# Replacements in a nanobody against a Microbacterium HNH protein

The target is an HNH endonuclease signature motif containing protein from Microbacterium, possibly just one domain of it.

Target sequence: MLSPRNRGDSSATRRASMSSAIPAKVRRAVAERSGGQCERCFSAGPLELHHRKFRSRGGKHTVENLVALCGWGNHTGCHGKAHTDGDGGWSVHSWDNPRHIPVRDDAGRLWWLLPNATRQEVTEPPF

Starting nanobody, numbered sequentially along the chain: DVQLVESGGGLVQPGGSLRLSCAASESIFSNSWVAWYRQGPGEQRELVAVIVTSDVTTYADSVKGRFTISRDNAKNMVYLLMSNLRPEDTAVYYCNRVGSDPWGQGTQVTVSS

Predicted starting complex, target first:
Amino acid sequence: MLSPRNRGDSSATRRASMSSAIPAKVRRAVAERSGGQCERCFSAGPLELHHRKFRSRGGKHTVENLVALCGWGNHTGCHGKAHTDGDGGWSVHSWDNPRHIPVRDDAGRLWWLLPNATRQEVTEPPF
Amino acid sequence: DVQLVESGGGLVQPGGSLRLSCAASESIFSNSWVAWYRQGPGEQRELVAVIVTSDVTTYADSVKGRFTISRDNAKNMVYLLMSNLRPEDTAVYYCNRVGSDPWGQGTQVTVSS
């Protein structure tokens, strides 16, 4: 019996391979920005990359769209919370632009996620 | 269960101005930020402007320099001042908290000679 749809390596990956696989350069940049911690709660546990604008909504593999979050898949931890209602900028709709939507961490700080793979506390417009 | 209600739309000639209002049923600014969105005939809804703090705002390129988002914390109001309106600004305009699924009815803006 074949397992349920797998996001990793199947024919679906080949069809969307240019857009489904996060480039290694982008993965490294997000990991460096996060410093090995969940960008929302600062947990040092295992992290997954989350598209704030979902791929199904036109989200891209960019450092302003991707965040490192704790939790497994879309079910637990901050990753799971991001799929619940999108509060705090951790998930956005297809009509939102991640460059214009900050994220709110659990300490209440607001951050722009910038194209140069840094984060900047919100005190002025990002551009 | 915060409700946001849009108003102030109407028919205006090109080059004209309108101010849209977004009334919140209770104070929202300590834990939310508000955006204006619009949806033209047959179009997808799009982000127009975001107000993150009273001093920090962002705009879609198509409206930057013409539209101004602002808020009045004491009145629980967010505004969109639209100047130099163009026919392509014709749309239903919505305000909402970023990430919120419930949407109001919107307010129609029609720019036509």

All structures and binding outcomes here come from computation, and none has been measured.

## Step 1: V52->G

Is predicted binding impaired by V52->G in the binder's CDR2?

Result: Yes, severely. The parent, meaning the best design so far, remains the starting nanobody. Its valine rests against target P102 and W112, whereas the glycine variant cannot be placed reliably on the target. Removing the side chain probably takes away hydrophobic support and loosens the loop.

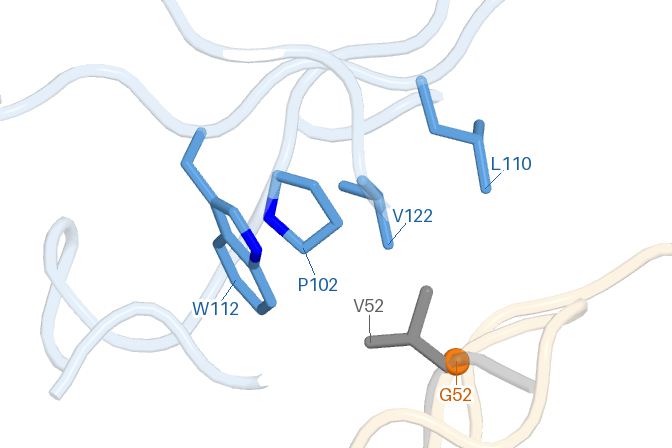
V52->G laid onto the parent's pose near target P102, L110, W112 and V122, with the old side chain gray, the new residue orange and the target's residues blue. Dashes in these pictures mark polar contacts in a single prediction; the text follows the consensus of the predictions, so the two can differ.

## Step 2: W33->F

Is the variant with W33->F in CDR1 a weaker or stronger predicted partner for the target?

Result: Stronger, it appears, and it becomes the parent. Tryptophan lies against target G88, G89, P102, R104 and L110. Phenylalanine keeps these contacts except R104, and adds I101. Elsewhere, binder V50 meets target I101, and the backbone of binder S100 forms a hydrogen bond with target H93. The smaller ring may let the two surfaces settle closer together.

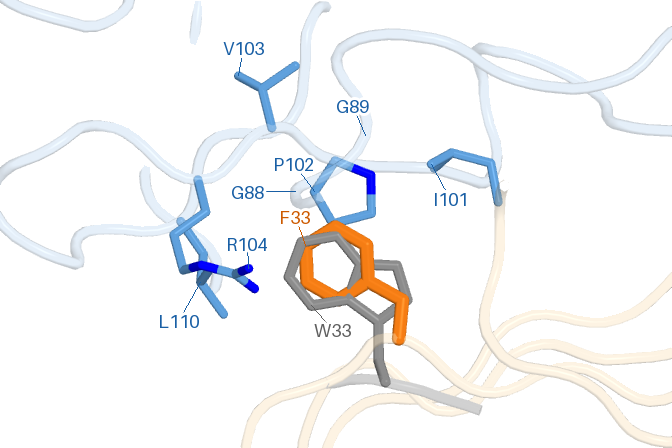
W33->F among target G88, G89, I101, P102, V103, R104 and L110.

## Step 3: N31->S

Does N31->S in CDR1 weaken the modelled interaction between binder and target?

Result: No, it is essentially unaffected, and the parent is kept. Asparagine and serine both hydrogen-bond to target R104 through their backbone, which probably explains why exchanging these polar side chains matters so little.

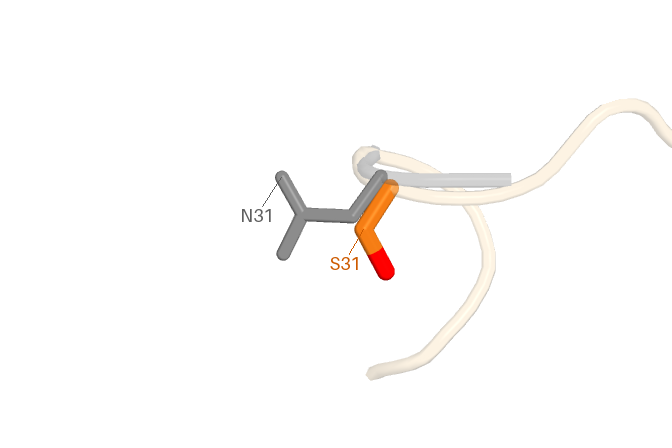
N31->S, with no target residue near enough to be drawn.

## Step 4: S100->P

Can S100->P be made in CDR3 without an expected loss of binding?

Result: No, binding likely drops, so the parent stays. The serine's backbone hydrogen bond to target H93 disappears, and proline only grazes that histidine. Proline has no amide hydrogen and restricts the backbone's shape, either of which could cost the bond.

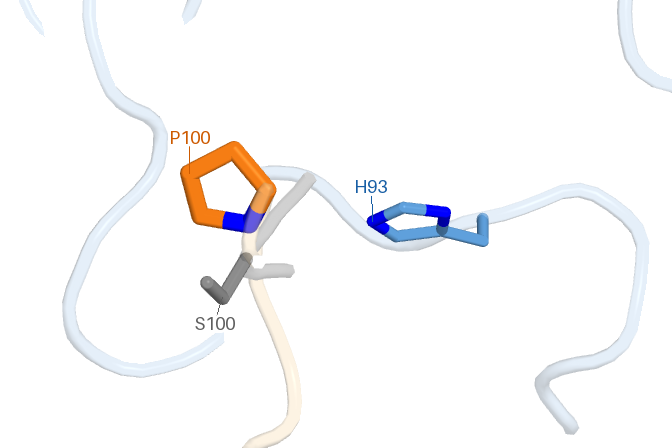
S100->P beside target H93.

## Step 5: T53->P

Which is predicted to bind more tightly, the parent or the variant with T53->P in CDR2?

Result: The variant, which becomes the parent. Threonine brushes target L110, and proline brushes both L110 and R104. The clearer changes lie elsewhere: binder V52 and V56 leave target W112, V52 settles against target L110, and binder K64 gains a hydrogen bond to the backbone of target F127. Proline may help by holding CDR2 in a shape that suits this surface.

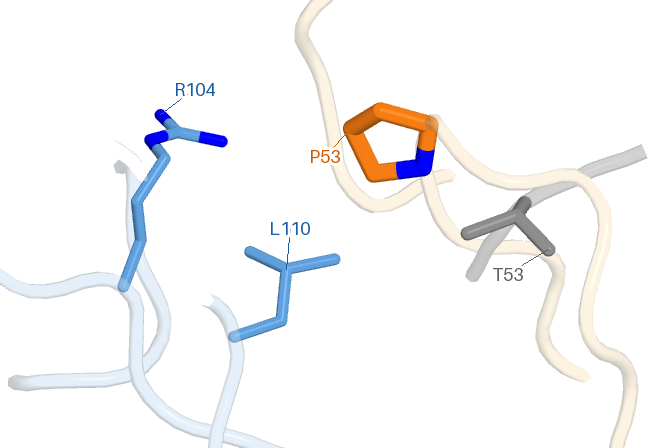
T53->P near target R104 and L110.

## Step 6: F33->W

Is predicted binding impaired by F33->W, which restores the original CDR1 residue?

Result: Yes, greatly, and the parent is unchanged. Its phenylalanine now lies against target G88, G89, I101, P102, R104 and L110, while the tryptophan variant has no dependable pose. Tryptophan did fit in the starting design, which had threonine at binder position 53. The larger ring may be harder to accommodate alongside proline there.

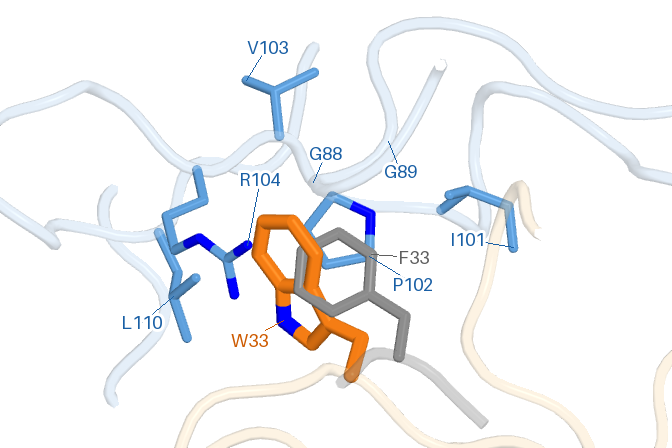
F33->W among target G88, G89, I101, P102, V103, R104 and L110.

## Step 7: S100->D

Is the variant with S100->D in CDR3 a weaker or stronger predicted partner?

Result: Apparently neither, so serine stays. Aspartate preserves the backbone hydrogen bond to target H93 that proline lost. This suggests that the position depends more on its main chain than on its side chain's charge.

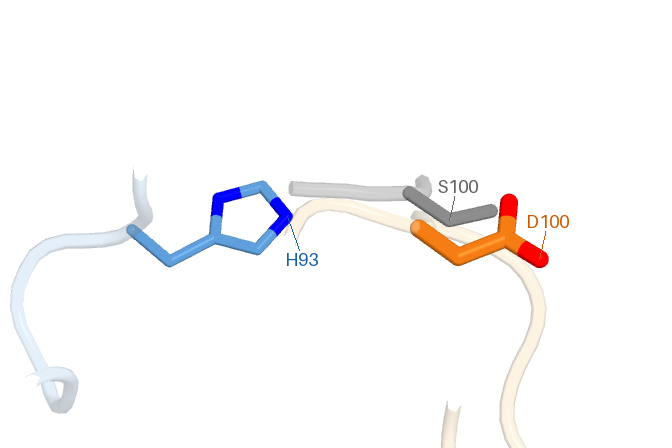
S100->D beside target H93.

## Step 8: F33->D and V56->I

Do F33->D in CDR1 and V56->I in CDR2 together weaken the modelled interaction?

Result: Yes, sharply, and neither is kept. In the parent, F33 covers the target patch around I101, P102 and L110, while V56 lies along target V122 through P125. The variant finds no reliable placement. A charge on that largely nonpolar patch is a plausible cause, but the pair cannot separate its effect from that of the extra bulk at 56.

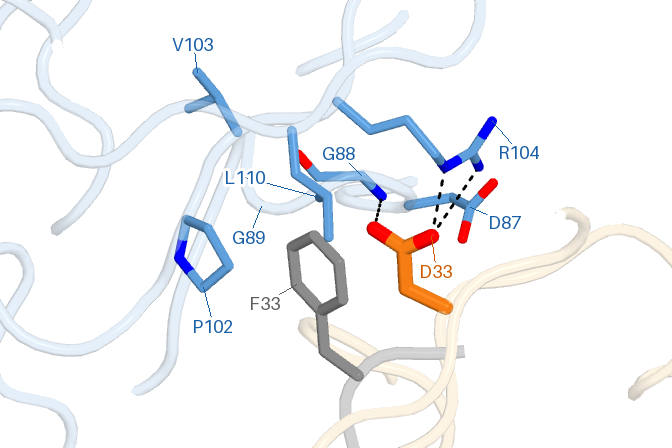
F33->D near target D87, G88, G89, P102, V103, R104 and L110.

## Step 9: D101->L

Can D101->L be made in CDR3 without an expected loss of binding?

Result: No, binding likely falls steeply, and the parent stands. The binder's aspartate hydrogen-bonds to target H93, which a leucine side chain cannot do. The variant yields no trustworthy pose, suggesting that this polar contact helps position CDR3.

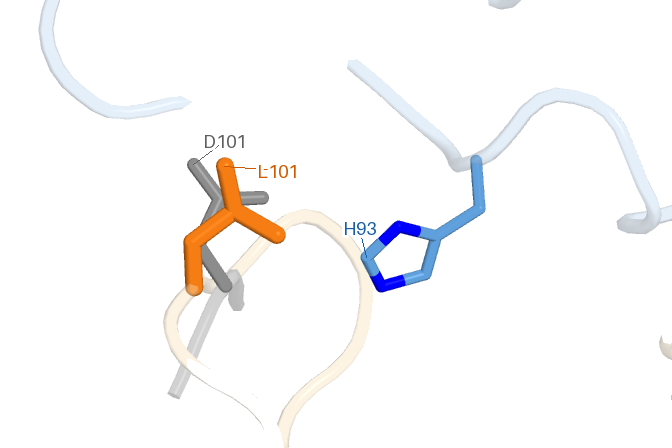
D101->L beside target H93.

## Step 10: Y59->L and V98->D

Which is predicted to bind more tightly, the parent or the variant with Y59->L in CDR2 and V98->D in CDR3?

Result: The parent, by a wide margin, so it is retained. Binder Y59 only skims target H100, while binder V98 sits against target I101. With both replaced, the complex cannot be modelled with confidence. Aspartate would be a poor neighbour for isoleucine, though losing the tyrosine may also contribute.

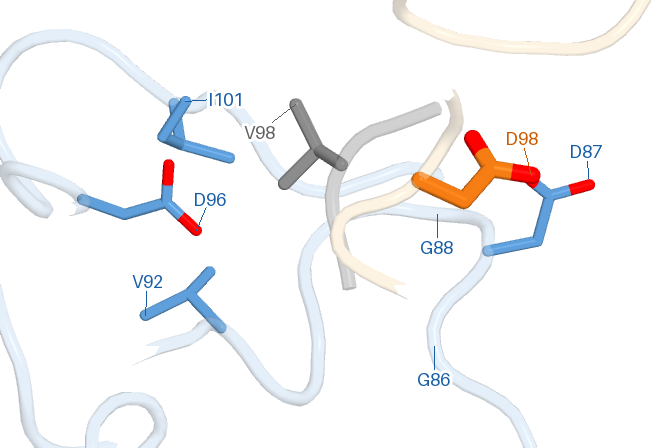
V98->D laid onto the parent's pose near target G86, D87, G88, V92, D96 and I101.

## Step 11: F33->E

Is predicted binding impaired by F33->E in CDR1?

Result: Yes, heavily, and phenylalanine stays. The binder adopts a different pose, in which glutamate meets target V122 instead of the patch around I101 and P102. This replacement is made alone, so it gives cleaner evidence than step 8 that an acidic side chain does not suit the ring's site.

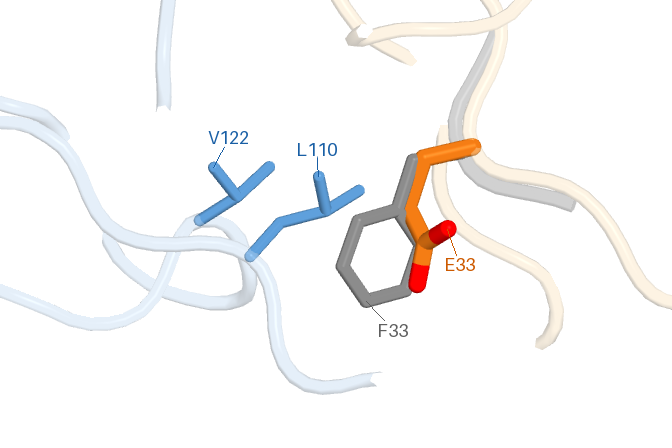
F33->E near target L110 and V122, with the old binder laid onto the new pose.

## Step 12: T57->E

Is the variant with T57->E in CDR2 a weaker or stronger predicted partner?

Result: Weaker, it appears, and it is set aside. Both threonine and glutamate make only glancing contact with target P125, and binder L47 gains contact with target N97. These contacts do not explain the decline.

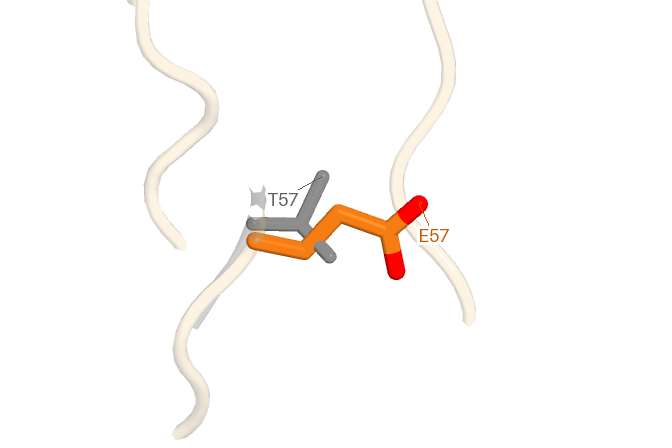
T57->E, with no target residue close enough to be drawn.

## Step 13: N31->I and S54->G

Do N31->I in CDR1 and S54->G in CDR2 together weaken the modelled interaction?

Result: No, it tightens, and both replacements pass into the new parent. Isoleucine retains the backbone hydrogen bond to target R104. Serine 54 had lightly touched target L110 and V122, whereas glycine makes no consistent contact, and neighbouring binder P53 now rests against L110. Glycine may give the loop room to settle, but neither replacement is tested alone, so the credit belongs to the pair.

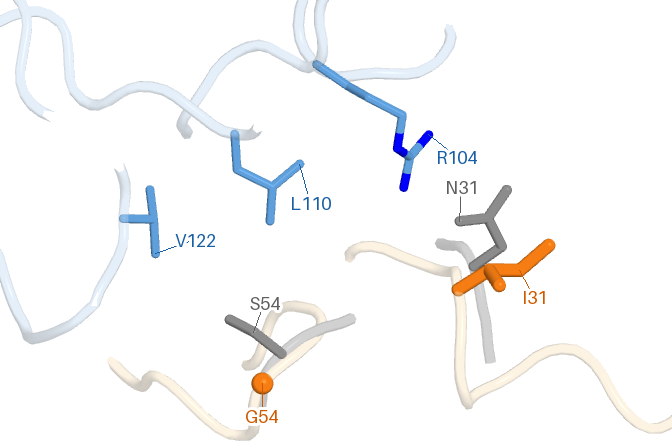
N31->I and S54->G near target R104, L110 and V122.

## Step 14: S32->P

Can S32->P be made in CDR1 without an expected loss of binding?

Result: No, a large drop is expected, and the parent is kept. Serine just reaches target R104, while proline presses against both R104 and D87. However, binder I31 loses its backbone hydrogen bond to R104, binder F33 loses contact with that arginine, and binder T58 leaves target P126. Proline probably distorts the loop, gaining contact for itself at the expense of other residues.

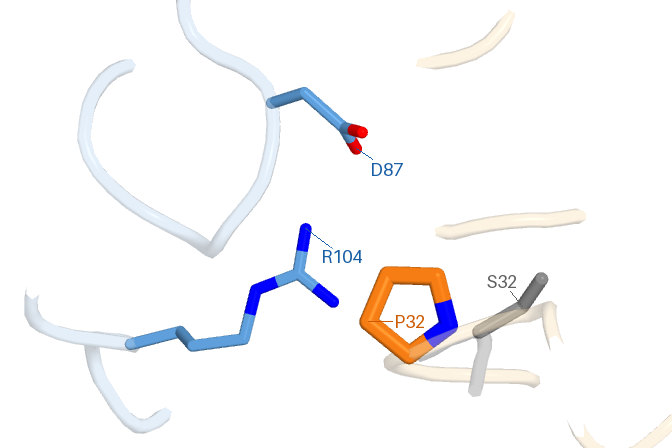
S32->P beside target D87 and R104.

## Step 15: F33->S and S100->G

Which is predicted to bind more tightly, the parent or the variant with F33->S in CDR1 and S100->G in CDR3?

Result: The parent, by far, and it carries on. Of the broad patch that phenylalanine covers, serine only grazes target P102. Glycine at 100 stays near target H93 but lacks the backbone hydrogen bond. The bonds from binder I31 to target R104 and binder D101 to target H93 also vanish, as does binder V52's contact with target L110. Both loops seem to lose their seating, and either replacement could contribute.

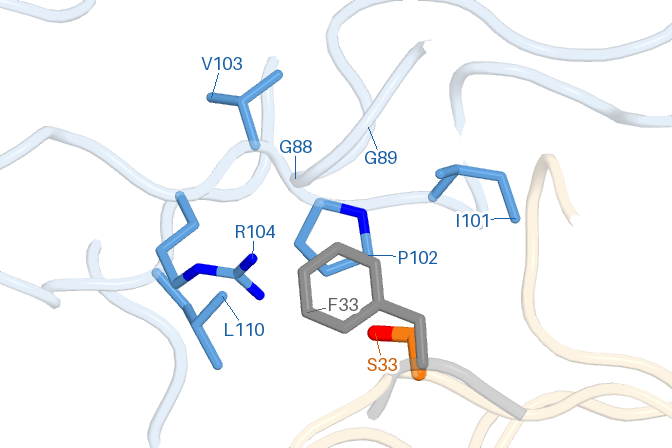
F33->S among target G88, G89, I101, P102, V103, R104 and L110.

## Step 16: V56->Y

Is predicted binding impaired by V56->Y in CDR2?

Result: Yes, badly, so valine remains. Tyrosine keeps contact with target V122, T123 and E124 and adds a hydrogen bond to the T123 backbone, but loses P125. Binder V98 gains target V92, while binder F33 leaves target R104 and binder L47 leaves target H100. The bulky ring may shift the whole binder, costing more than the new bond returns.

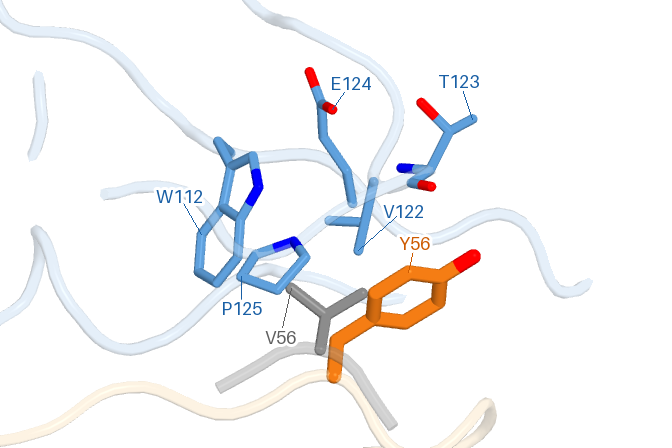
V56->Y near target W112, V122, T123, E124 and P125.

## Step 17: S32->G

Is the variant with S32->G in CDR1 a weaker or stronger predicted partner?

Result: Weaker, it appears, and the parent holds. Serine's faint contact with target R104 gives way to no lasting contact at all. Since both flexible glycine and rigid proline fare worse, serine may matter mainly for maintaining the loop's shape between binder I31 and F33.

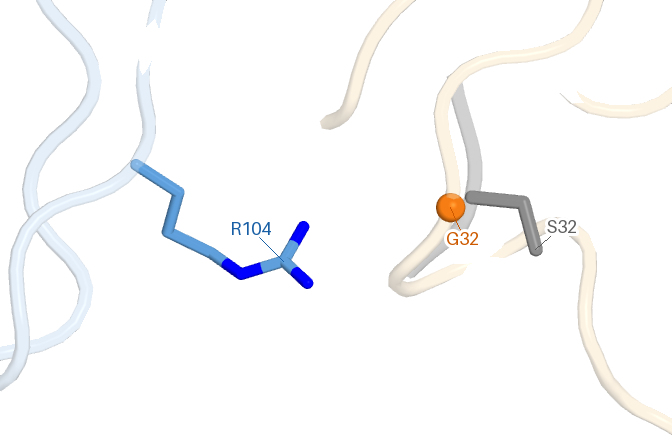
S32->G near target R104.

## Step 18: F33->N and T58->N

Do F33->N in CDR1 and T58->N in CDR2 together weaken the modelled interaction?

Result: Yes, drastically, and neither is adopted. In the parent, T58 hydrogen-bonds to target H100 and nestles against H100, W112 and P126, while F33 covers its largely nonpolar patch. The variant has no reliable pose. Losing the ring could be enough, given the other results at 33, so this says little about asparagine at 58.

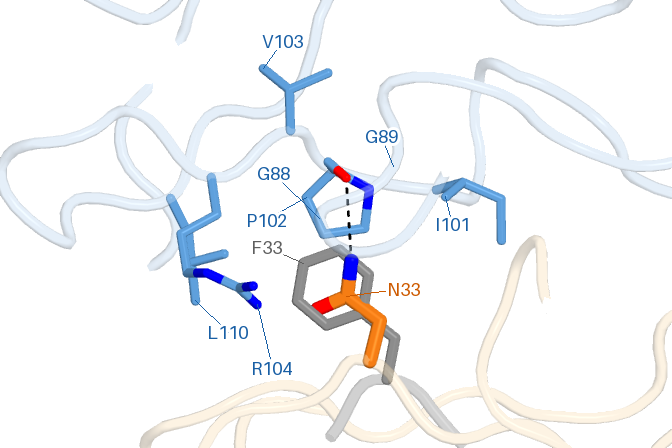
F33->N among target G88, G89, I101, P102, V103, R104 and L110.

## Step 19: D101->V

Can D101->V be made in CDR3 without an expected loss of binding?

Result: No, binding likely drops, and aspartate stays. Valine only brushes target H93, with no hydrogen bond. As with leucine, the loss of a polar partner for the histidine is the likely reason, although the contacts do not show why valine does less harm.

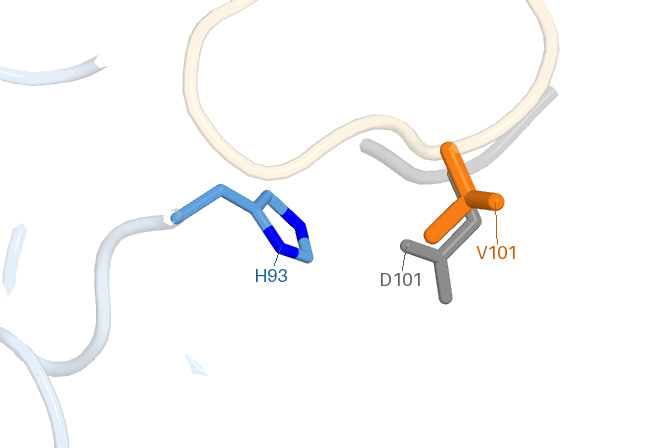
D101->V beside target H93.

## What this target wants from a binder

The best design is the parent from step 13, carrying N31->I, W33->F, T53->P and S54->G. It is predicted to bind far better than the starting nanobody, with a confidently modelled interface.

Final sequence: DVQLVESGGGLVQPGGSLRLSCAASESIFSISFVAWYRQGPGEQRELVAVIVPGDVTTYADSVKGRFTISRDNAKNMVYLLMSNLRPEDTAVYYCNRVGSDPWGQGTQVTVSS

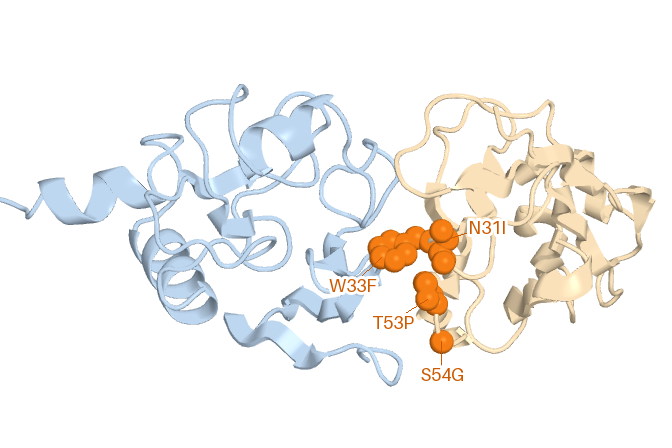
The whole final complex, with the target pale blue, the binder pale orange and the side chains that differ from the start as orange spheres.

The predictions favor compact nonpolar side chains over the target's patch around I101, P102 and L110. Phenylalanine is the best residue tried at binder position 33, and binder V50, V52, P53 and V98 also rest on this patch. Binder V56 suits the target loop from V122 to P125. Proline at 53 is favored, as is the combination of I31 and G54.

They also favor keeping the hydrogen bonds around that patch. Target H93 pairs with binder D101 and with the backbone at binder position 100, where serine and aspartate both serve. Target R104 pairs with the backbone at binder position 31, which accepts varied side chains.

Other contacts are present but not individually tested. Binder T58 hydrogen-bonds to target H100, and binder K64 to the backbone of target F127. The framework residues Y37, R45, L47 and W103 gather around target W95, with Y37 also bonding to target D96 and L47 pairing backbones with W95.

In the binder, the predictions argue against tryptophan or glutamate at 33, and no paired replacement that puts a polar residue there does well. They also disfavor glycine at 52, tyrosine at 56, glutamate at 57, proline or glycine at 32, proline at 100, and leucine or valine at 101. As steps 14 and 16 show, a new local contact can accompany much weaker predicted binding when established contacts are lost elsewhere.